Fitting a minibinder to a His-Me finger endonuclease from Trichomonas vaginalis

A site made of strand and helix poses two chemical problems at once. A strand offers backbone groups that need hydrogen-bond partners in the right register, while a helical surface offers side chains that must be matched in shape and polarity. A 72-residue minibinder faced both on this His-Me finger endonuclease family protein from Trichomonas vaginalis.

The target sequence: MNMSGKNYLKHVVIATHFIPNPNNLPFVDHINRIRNDNRLENLRWVTRSENNKNKSKFGDIVFEFVDELEDETIEITDYGKHTFEFYYYSEEQDSFYFYTGVNYRKLQVCFTKAGYAYVNARDTDGKYVKILLNKFKKLYGIPF

The starting binder: PPNLSPEQIDDLFARLAEEAKAVPGMVVSAEPGGDMLRIDYPSSMSERLVNRRIQEVFRILREIYAEIAREQ

All structures and outcomes here were computed, with a model's score for the interface standing in for measured binding.

In the starting model, the binder's second strand and its flanking loops ran along target residues N2 to K10. The binder's two helices and N-terminal loop met a patch that included target V13, I14, H17, F18 and L40. A script chose mutations in the binder, and each candidate was compared with the parent sequence, meaning the best design up to that point.

The first candidate combined F13Y, P42L and Y65W, and it was level with the parent sequence by the score. In the first helix, tyrosine added a hydrogen bond to the backbone of target K10 but lost contact with V13. Leucine covered target M1 and M3 as proline had, and the larger W65 reached target I14 as well as F18 and L40. Binder N3 meanwhile lost some of its hold on target E41, so gains and losses may have cancelled. None of the mutations was kept.

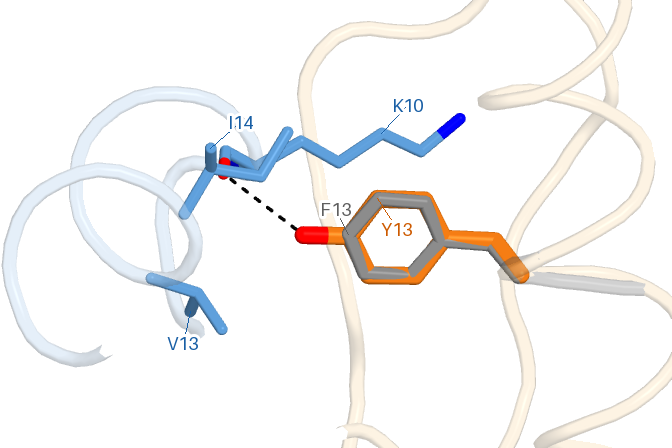
F13Y beside target K10, V13 and I14, with the old side chain in gray, the new one in orange and the target's residues in blue. Here and below, any dashes link polar atoms that lie close in one sampled model; the discussion ignores those that don't recur across predictions.

P1Q, E31D and D40S together also left the score about where it was. Glutamine at the binder's tip still touched target F18, though no longer L40. D31 kept the backbone hydrogen bond to target K10, and position 40 only grazed the target strand with either side chain.

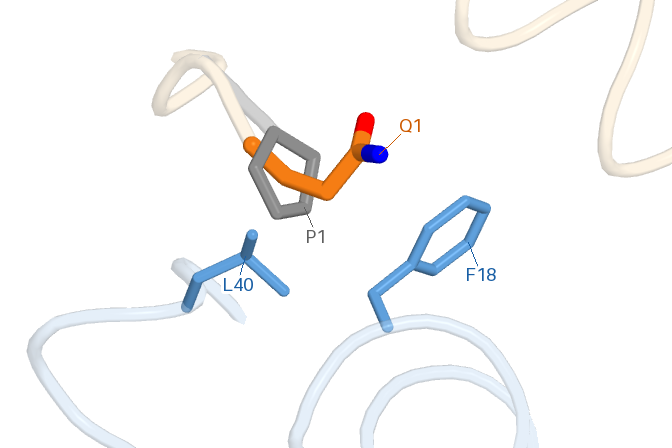
P1Q near target F18 and L40.

A candidate with D35W, I39F and Y41H was far inferior by the score. In the parent sequence, these positions made backbone hydrogen bonds to target K10, K6 and S4 respectively, and D35 formed a salt bridge with target R35. The model could not place the variant with confidence. Disturbed strand pairing was a plausible cause, but no single mutation could be blamed from this result.

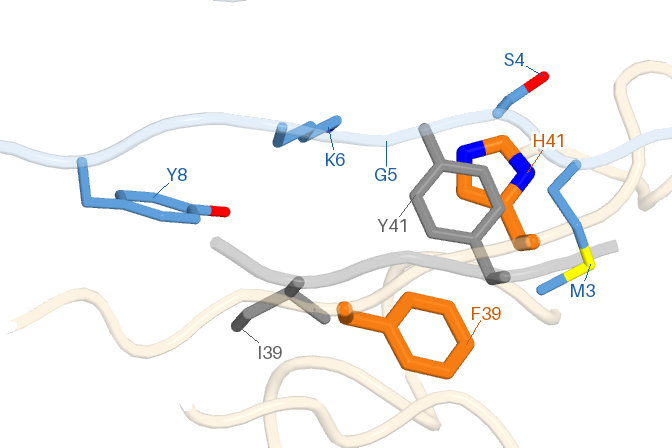
Y41H and I39F laid onto the earlier pose, along target M3 to K6 and Y8.

F58H, in the second helix, made no appreciable difference. Phenylalanine had rested against target Y8, V13 and H17, whereas histidine hydrogen-bonded to H17 and touched F111. The binder also gained contacts with target Q93 and lost some with K6, F18 and L40. Trading nonpolar packing for polar contacts apparently came out even.

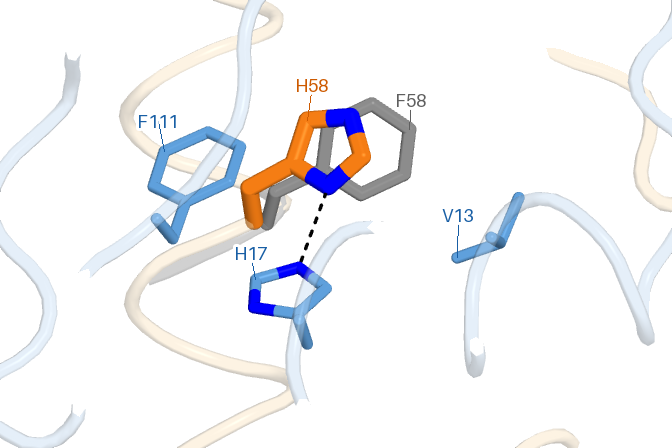
F58H among target V13, H17 and F111.

With D10E, D35W and Y41T, the candidate was inferior by a wide margin. No reliable pose emerged. Binder D10 had scarcely reached the target, but the other mutations removed the salt bridge to target R35 and the aromatic ring lying over target S4, G5 and K6. That made those two the likelier suspects.

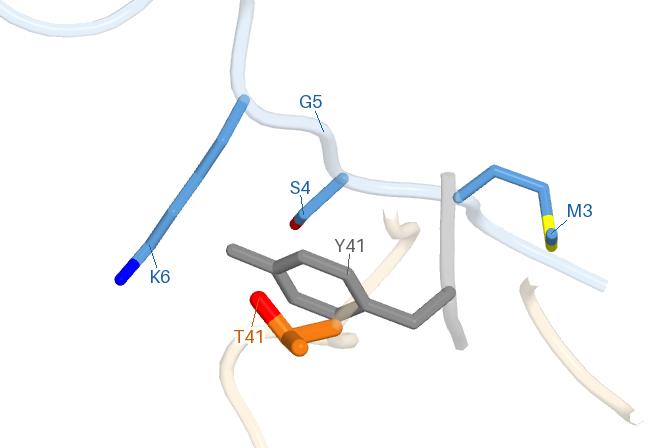
Y41T laid onto the earlier pose, next to target M3 to K6.

On its own, E31Q was neither superior nor inferior. This loop residue bonded to target K10 through its backbone, which glutamine did equally well, so the negative charge seemed dispensable.

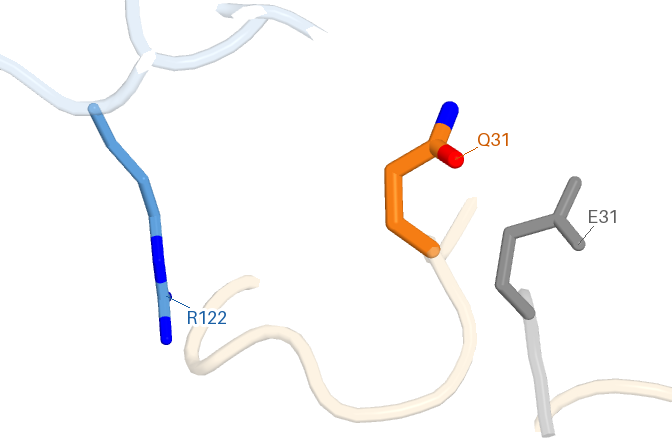
E31Q with target R122.

S43G likewise scored alongside the parent sequence. Serine, just past the binder's second strand, had made several hydrogen bonds to target N2 and S4. Glycine retained only the backbone pairing with N2, and binder P42 slipped away from target M3. The hydroxyl group evidently added little, as is common where water can supply the same bonds.

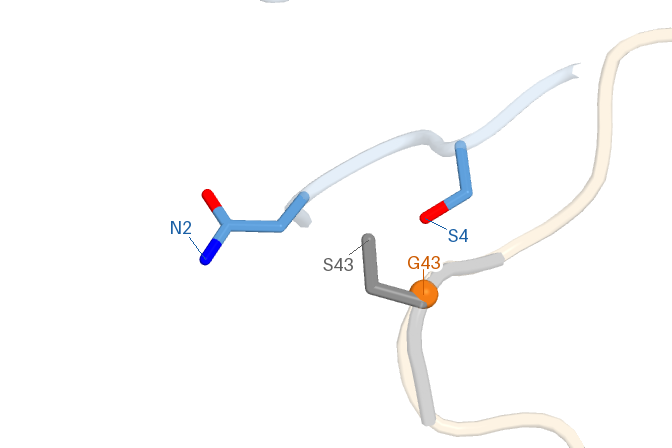
S43G beside target N2 and S4.

The single mutation L37K was inferior by the score. Both residues paired with the backbone of target Y8 and lay against that residue, so the contacts did not explain the drop. One possibility was that a charged amine suited this strand position less well than a compact hydrocarbon, particularly with target K10 nearby.

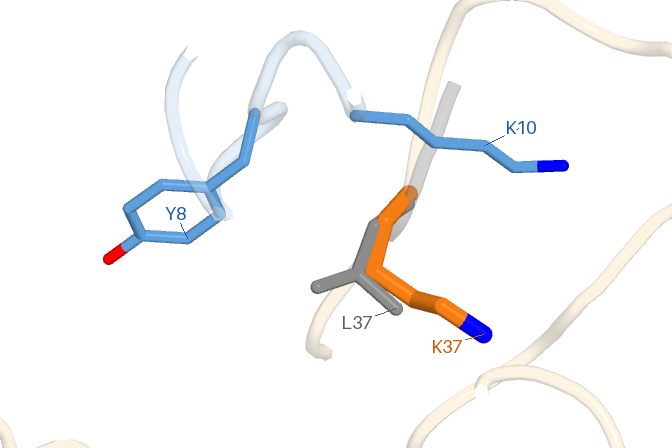
L37K near target Y8 and K10.

D35V produced a far inferior candidate. Aspartate had supplied both a backbone bond to target K10 and the salt bridge to target R35, and with valine the model found no convincing placement. Here one mutation was enough. It could have acted through the lost charge, or through a branched side chain that disfavored the shape of the loop leading into the strand.

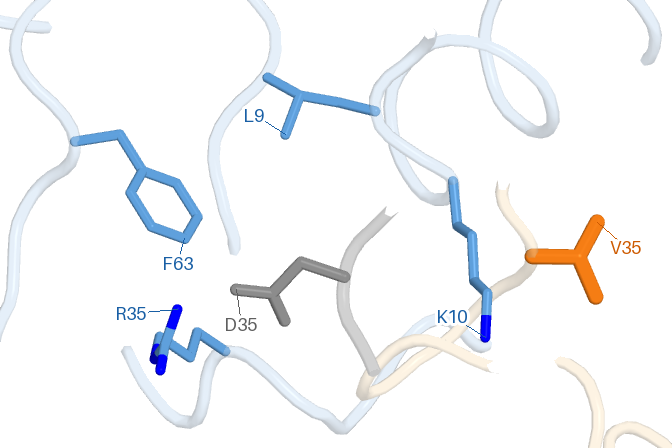
D35V laid onto the earlier pose, among target L9, K10, R35 and F63.

Next door, M36L left the score essentially unchanged. Methionine had stretched across target N7, Y8 and L9, which the shorter leucine only brushed. That packing did not appear to be essential.

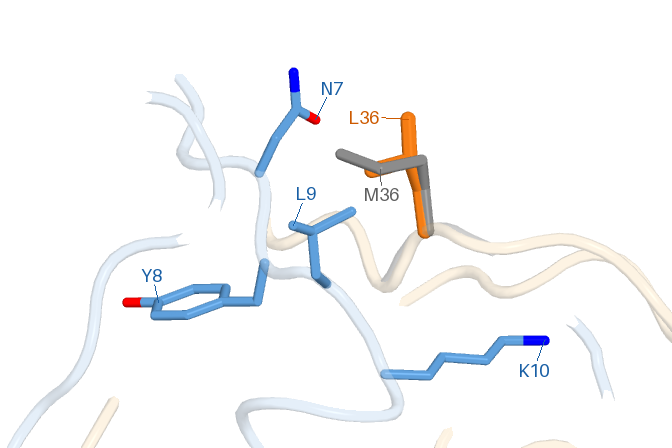
M36L alongside target N7 to K10.

Y41F was another draw. Phenylalanine preserved the backbone bond to target S4 and the contact with S4, G5 and K6, suggesting that the tyrosine hydroxyl contributed little. The starting binder was still the parent sequence.

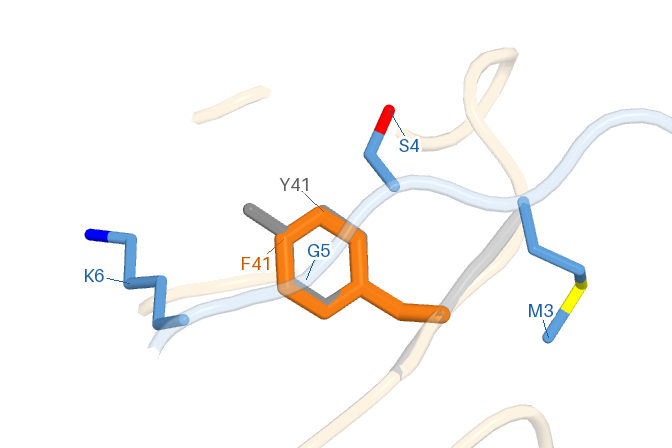
Y41F over target M3 to K6.

I64T was superior by the score and was carried forward. Neither isoleucine nor threonine at this position in the second helix touched the target consistently, so the contacts offered no explanation. Any effect was presumably indirect, perhaps through how the helix sat within the binder.

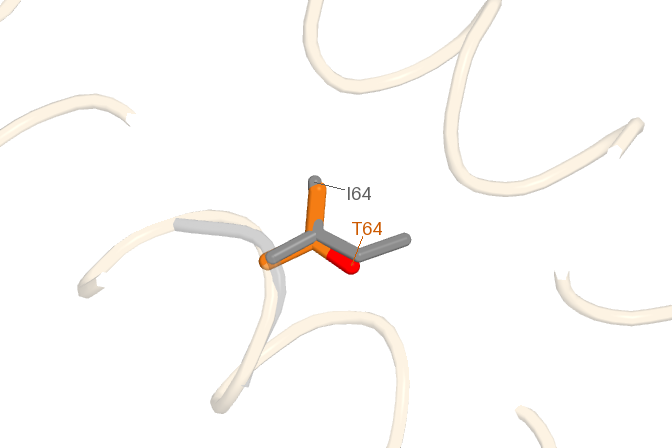
I64T, with no target residue close enough to draw.

Adding E31R, D35P and Y65W gave a superior candidate, and all three entered the parent sequence. R31 and P35 both kept their backbone bonds to target K10, while W65 extended the contact with target F18 and L40 to include I14. Binder L61 lost contact with target H17.

Proline could not form the salt bridge to target R35, so that bridge was not required in this combination. Loop shape now looked a better explanation than charge for the valine result, since proline's ring may have held a conformation that valine disfavored. Credit could not be divided, however, and Y65W had already appeared in a candidate that brought no gain.

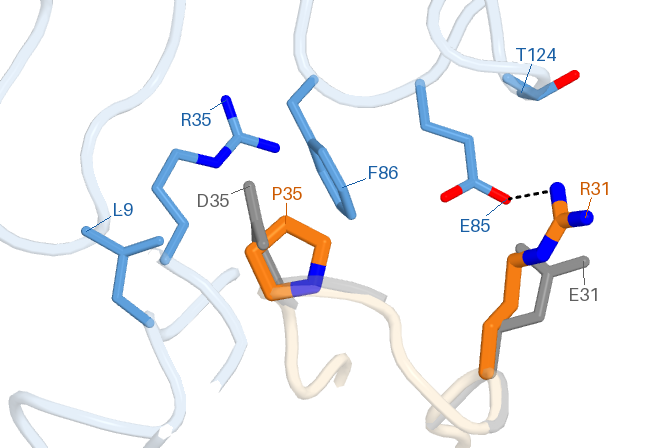
D35P and E31R with target L9, R35, E85, F86 and T124.

Against this new parent sequence, Q8E, R31E and W65F proved inferior. Position 8 had no steady contact before or after, and position 31 kept its backbone bond despite the charge reversal. The smaller F65 no longer reached target I14, and binder P1 and F58 lost their respective contacts with target F18 and V13. Thinner nonpolar coverage may have been responsible, though the added negative charges could also have mattered.

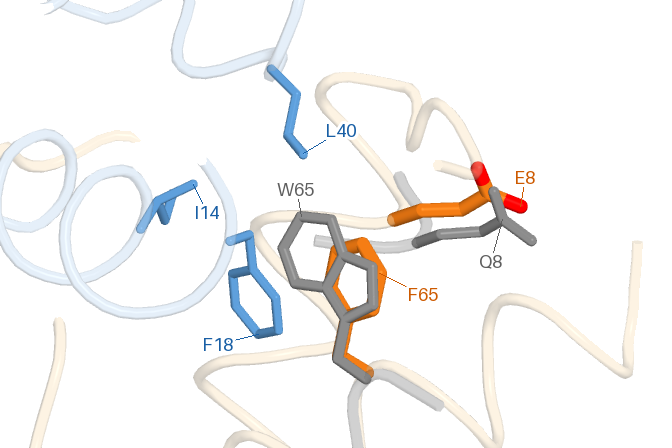
W65F and Q8E, with target I14, F18 and L40.

The score rated P6E, S43D and L61N far inferior as a set. Glutamate gave up proline's contact with target R39, while D43 kept much of serine's bonding to target N2 and S4. N61 made a new hydrogen bond to target H17, but binder R62 lost its own bond to that residue, and W65 lost contact with target L40. A polar amide beside a largely nonpolar patch may have been costly, although it was not tested alone.

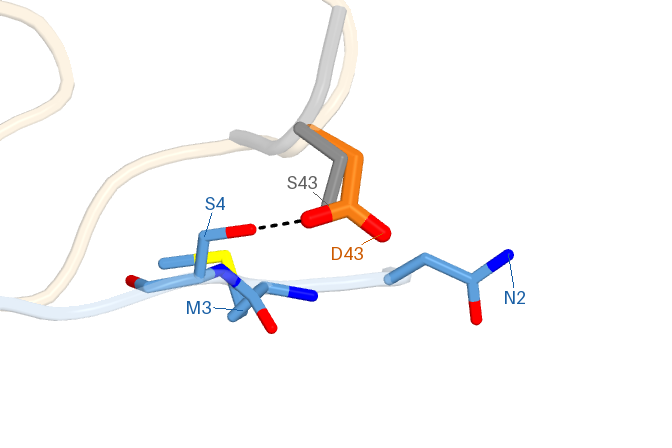
S43D beside target N2, M3 and S4.

F13L, R38I and F58L together also yielded a far inferior candidate. Its pose was too uncertain to interpret. The mutations removed two aromatic rings, one against target K10 and I14 and the other against Y8, V13 and H17, along with arginine's hydrogen bond to target N7. Smaller side chains may have left the interface underfilled, but their separate effects remained unknown.

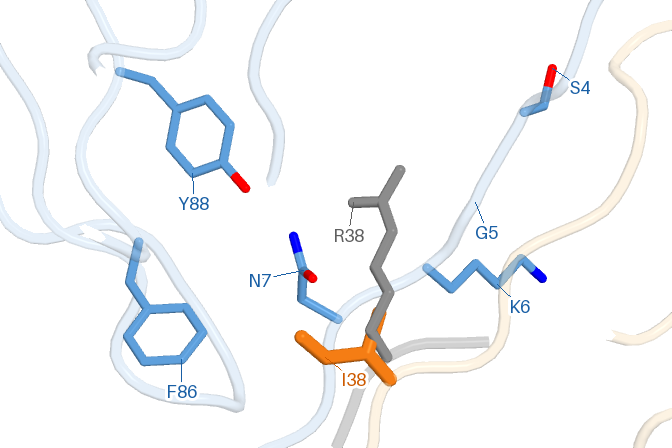
R38I laid onto the earlier pose, near target S4 to N7, F86 and Y88.

With D40E, the score held steady. Like aspartate and serine before it, glutamate made only glancing contact with target M3, S4 and G5, so an extra methylene had little to act on.

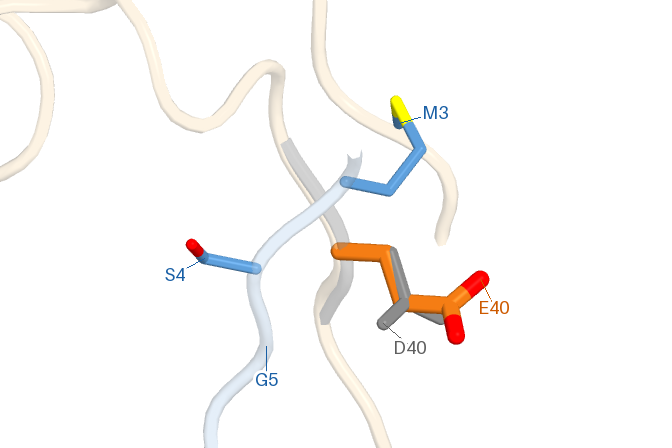
D40E next to target M3, S4 and G5.

I39V was on a par with the parent sequence and was not adopted either. Valine, also branched and well suited to strands, maintained the backbone bond to target K6 and the contact with target Y8.

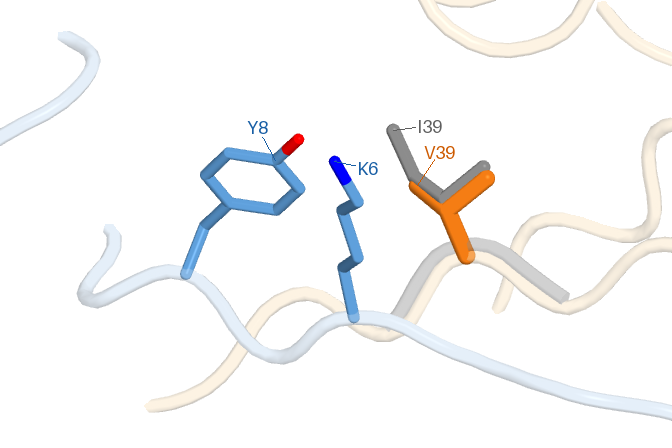
I39V beside target K6 and Y8.

The combination of N3H, M36L and L61F was superior by the score and became the parent sequence. Asparagine had only skimmed target L40 and E41 in the preceding parent, whereas histidine lay against E41 and hydrogen-bonded to it. L36 touched target L9 and F144 in place of methionine's N7, Y8 and L9. The biggest change in packing came at position 61, where leucine had hardly reached the target and phenylalanine spanned V13, I14, H17 and F18. That ring was a plausible source of the gain, especially as M36L alone had been neutral earlier, but N3H could have shared in it.

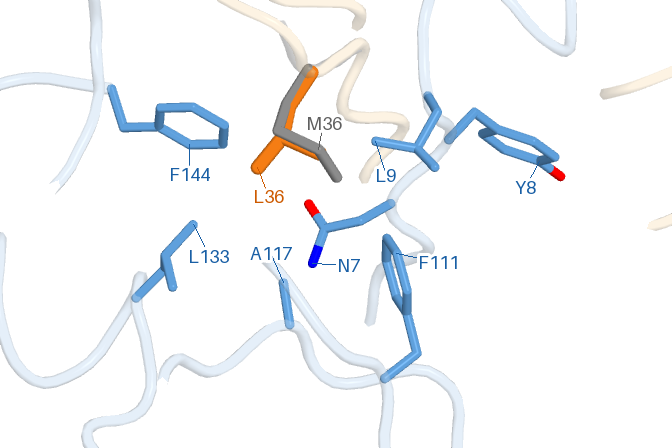
M36L among target N7, Y8, L9, F111, A117, L133 and F144.

This was the best design overall, carrying N3H, E31R, D35P, M36L, L61F, I64T and Y65W. It was far superior to the start by the score, and its interface was predicted with confidence.

The final binder: PPHLSPEQIDDLFARLAEEAKAVPGMVVSARPGGPLLRIDYPSSMSERLVNRRIQEVFRIFRETWAEIAREQ

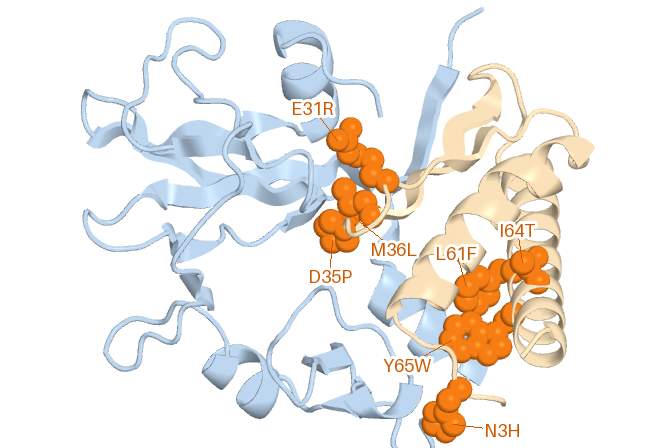
The final complex, with the target in pale blue, the binder in pale orange and the side chains that differ from the start as orange spheres.

The predictions favored, first, a binder that paired with the target's N-terminal strand. Binder positions 35, 37, 39, 41 and 43 made backbone bonds to target K10, Y8, K6, S4 and N2. Leucine was preferred to lysine at 37, isoleucine or valine served at 39, and tyrosine or phenylalanine served at 41. Positions 40 and 43 tolerated the single changes tried. Position 35 accommodated aspartate or, in combination, proline. Valine was to be avoided there, and both candidates with tryptophan fared badly.

Second, the predictions favored broad aromatic coverage of target V13, I14, H17, F18 and L40, supplied by binder F13, F58, F61 and W65. Histidine was tolerated at 58, but combinations that put leucine at 13 and 58, asparagine at 61 or phenylalanine at 65 were inferior. Around this core, the final model had binder H3 bonding to target E41, R62 to target H17, and R31 to the backbone of target E91 and P143, although none of these was shown to help alone. T64 was favored without any steady contact. Overall, the computed results pointed to intact strand pairing and a well-filled nonpolar patch as the priorities for this target.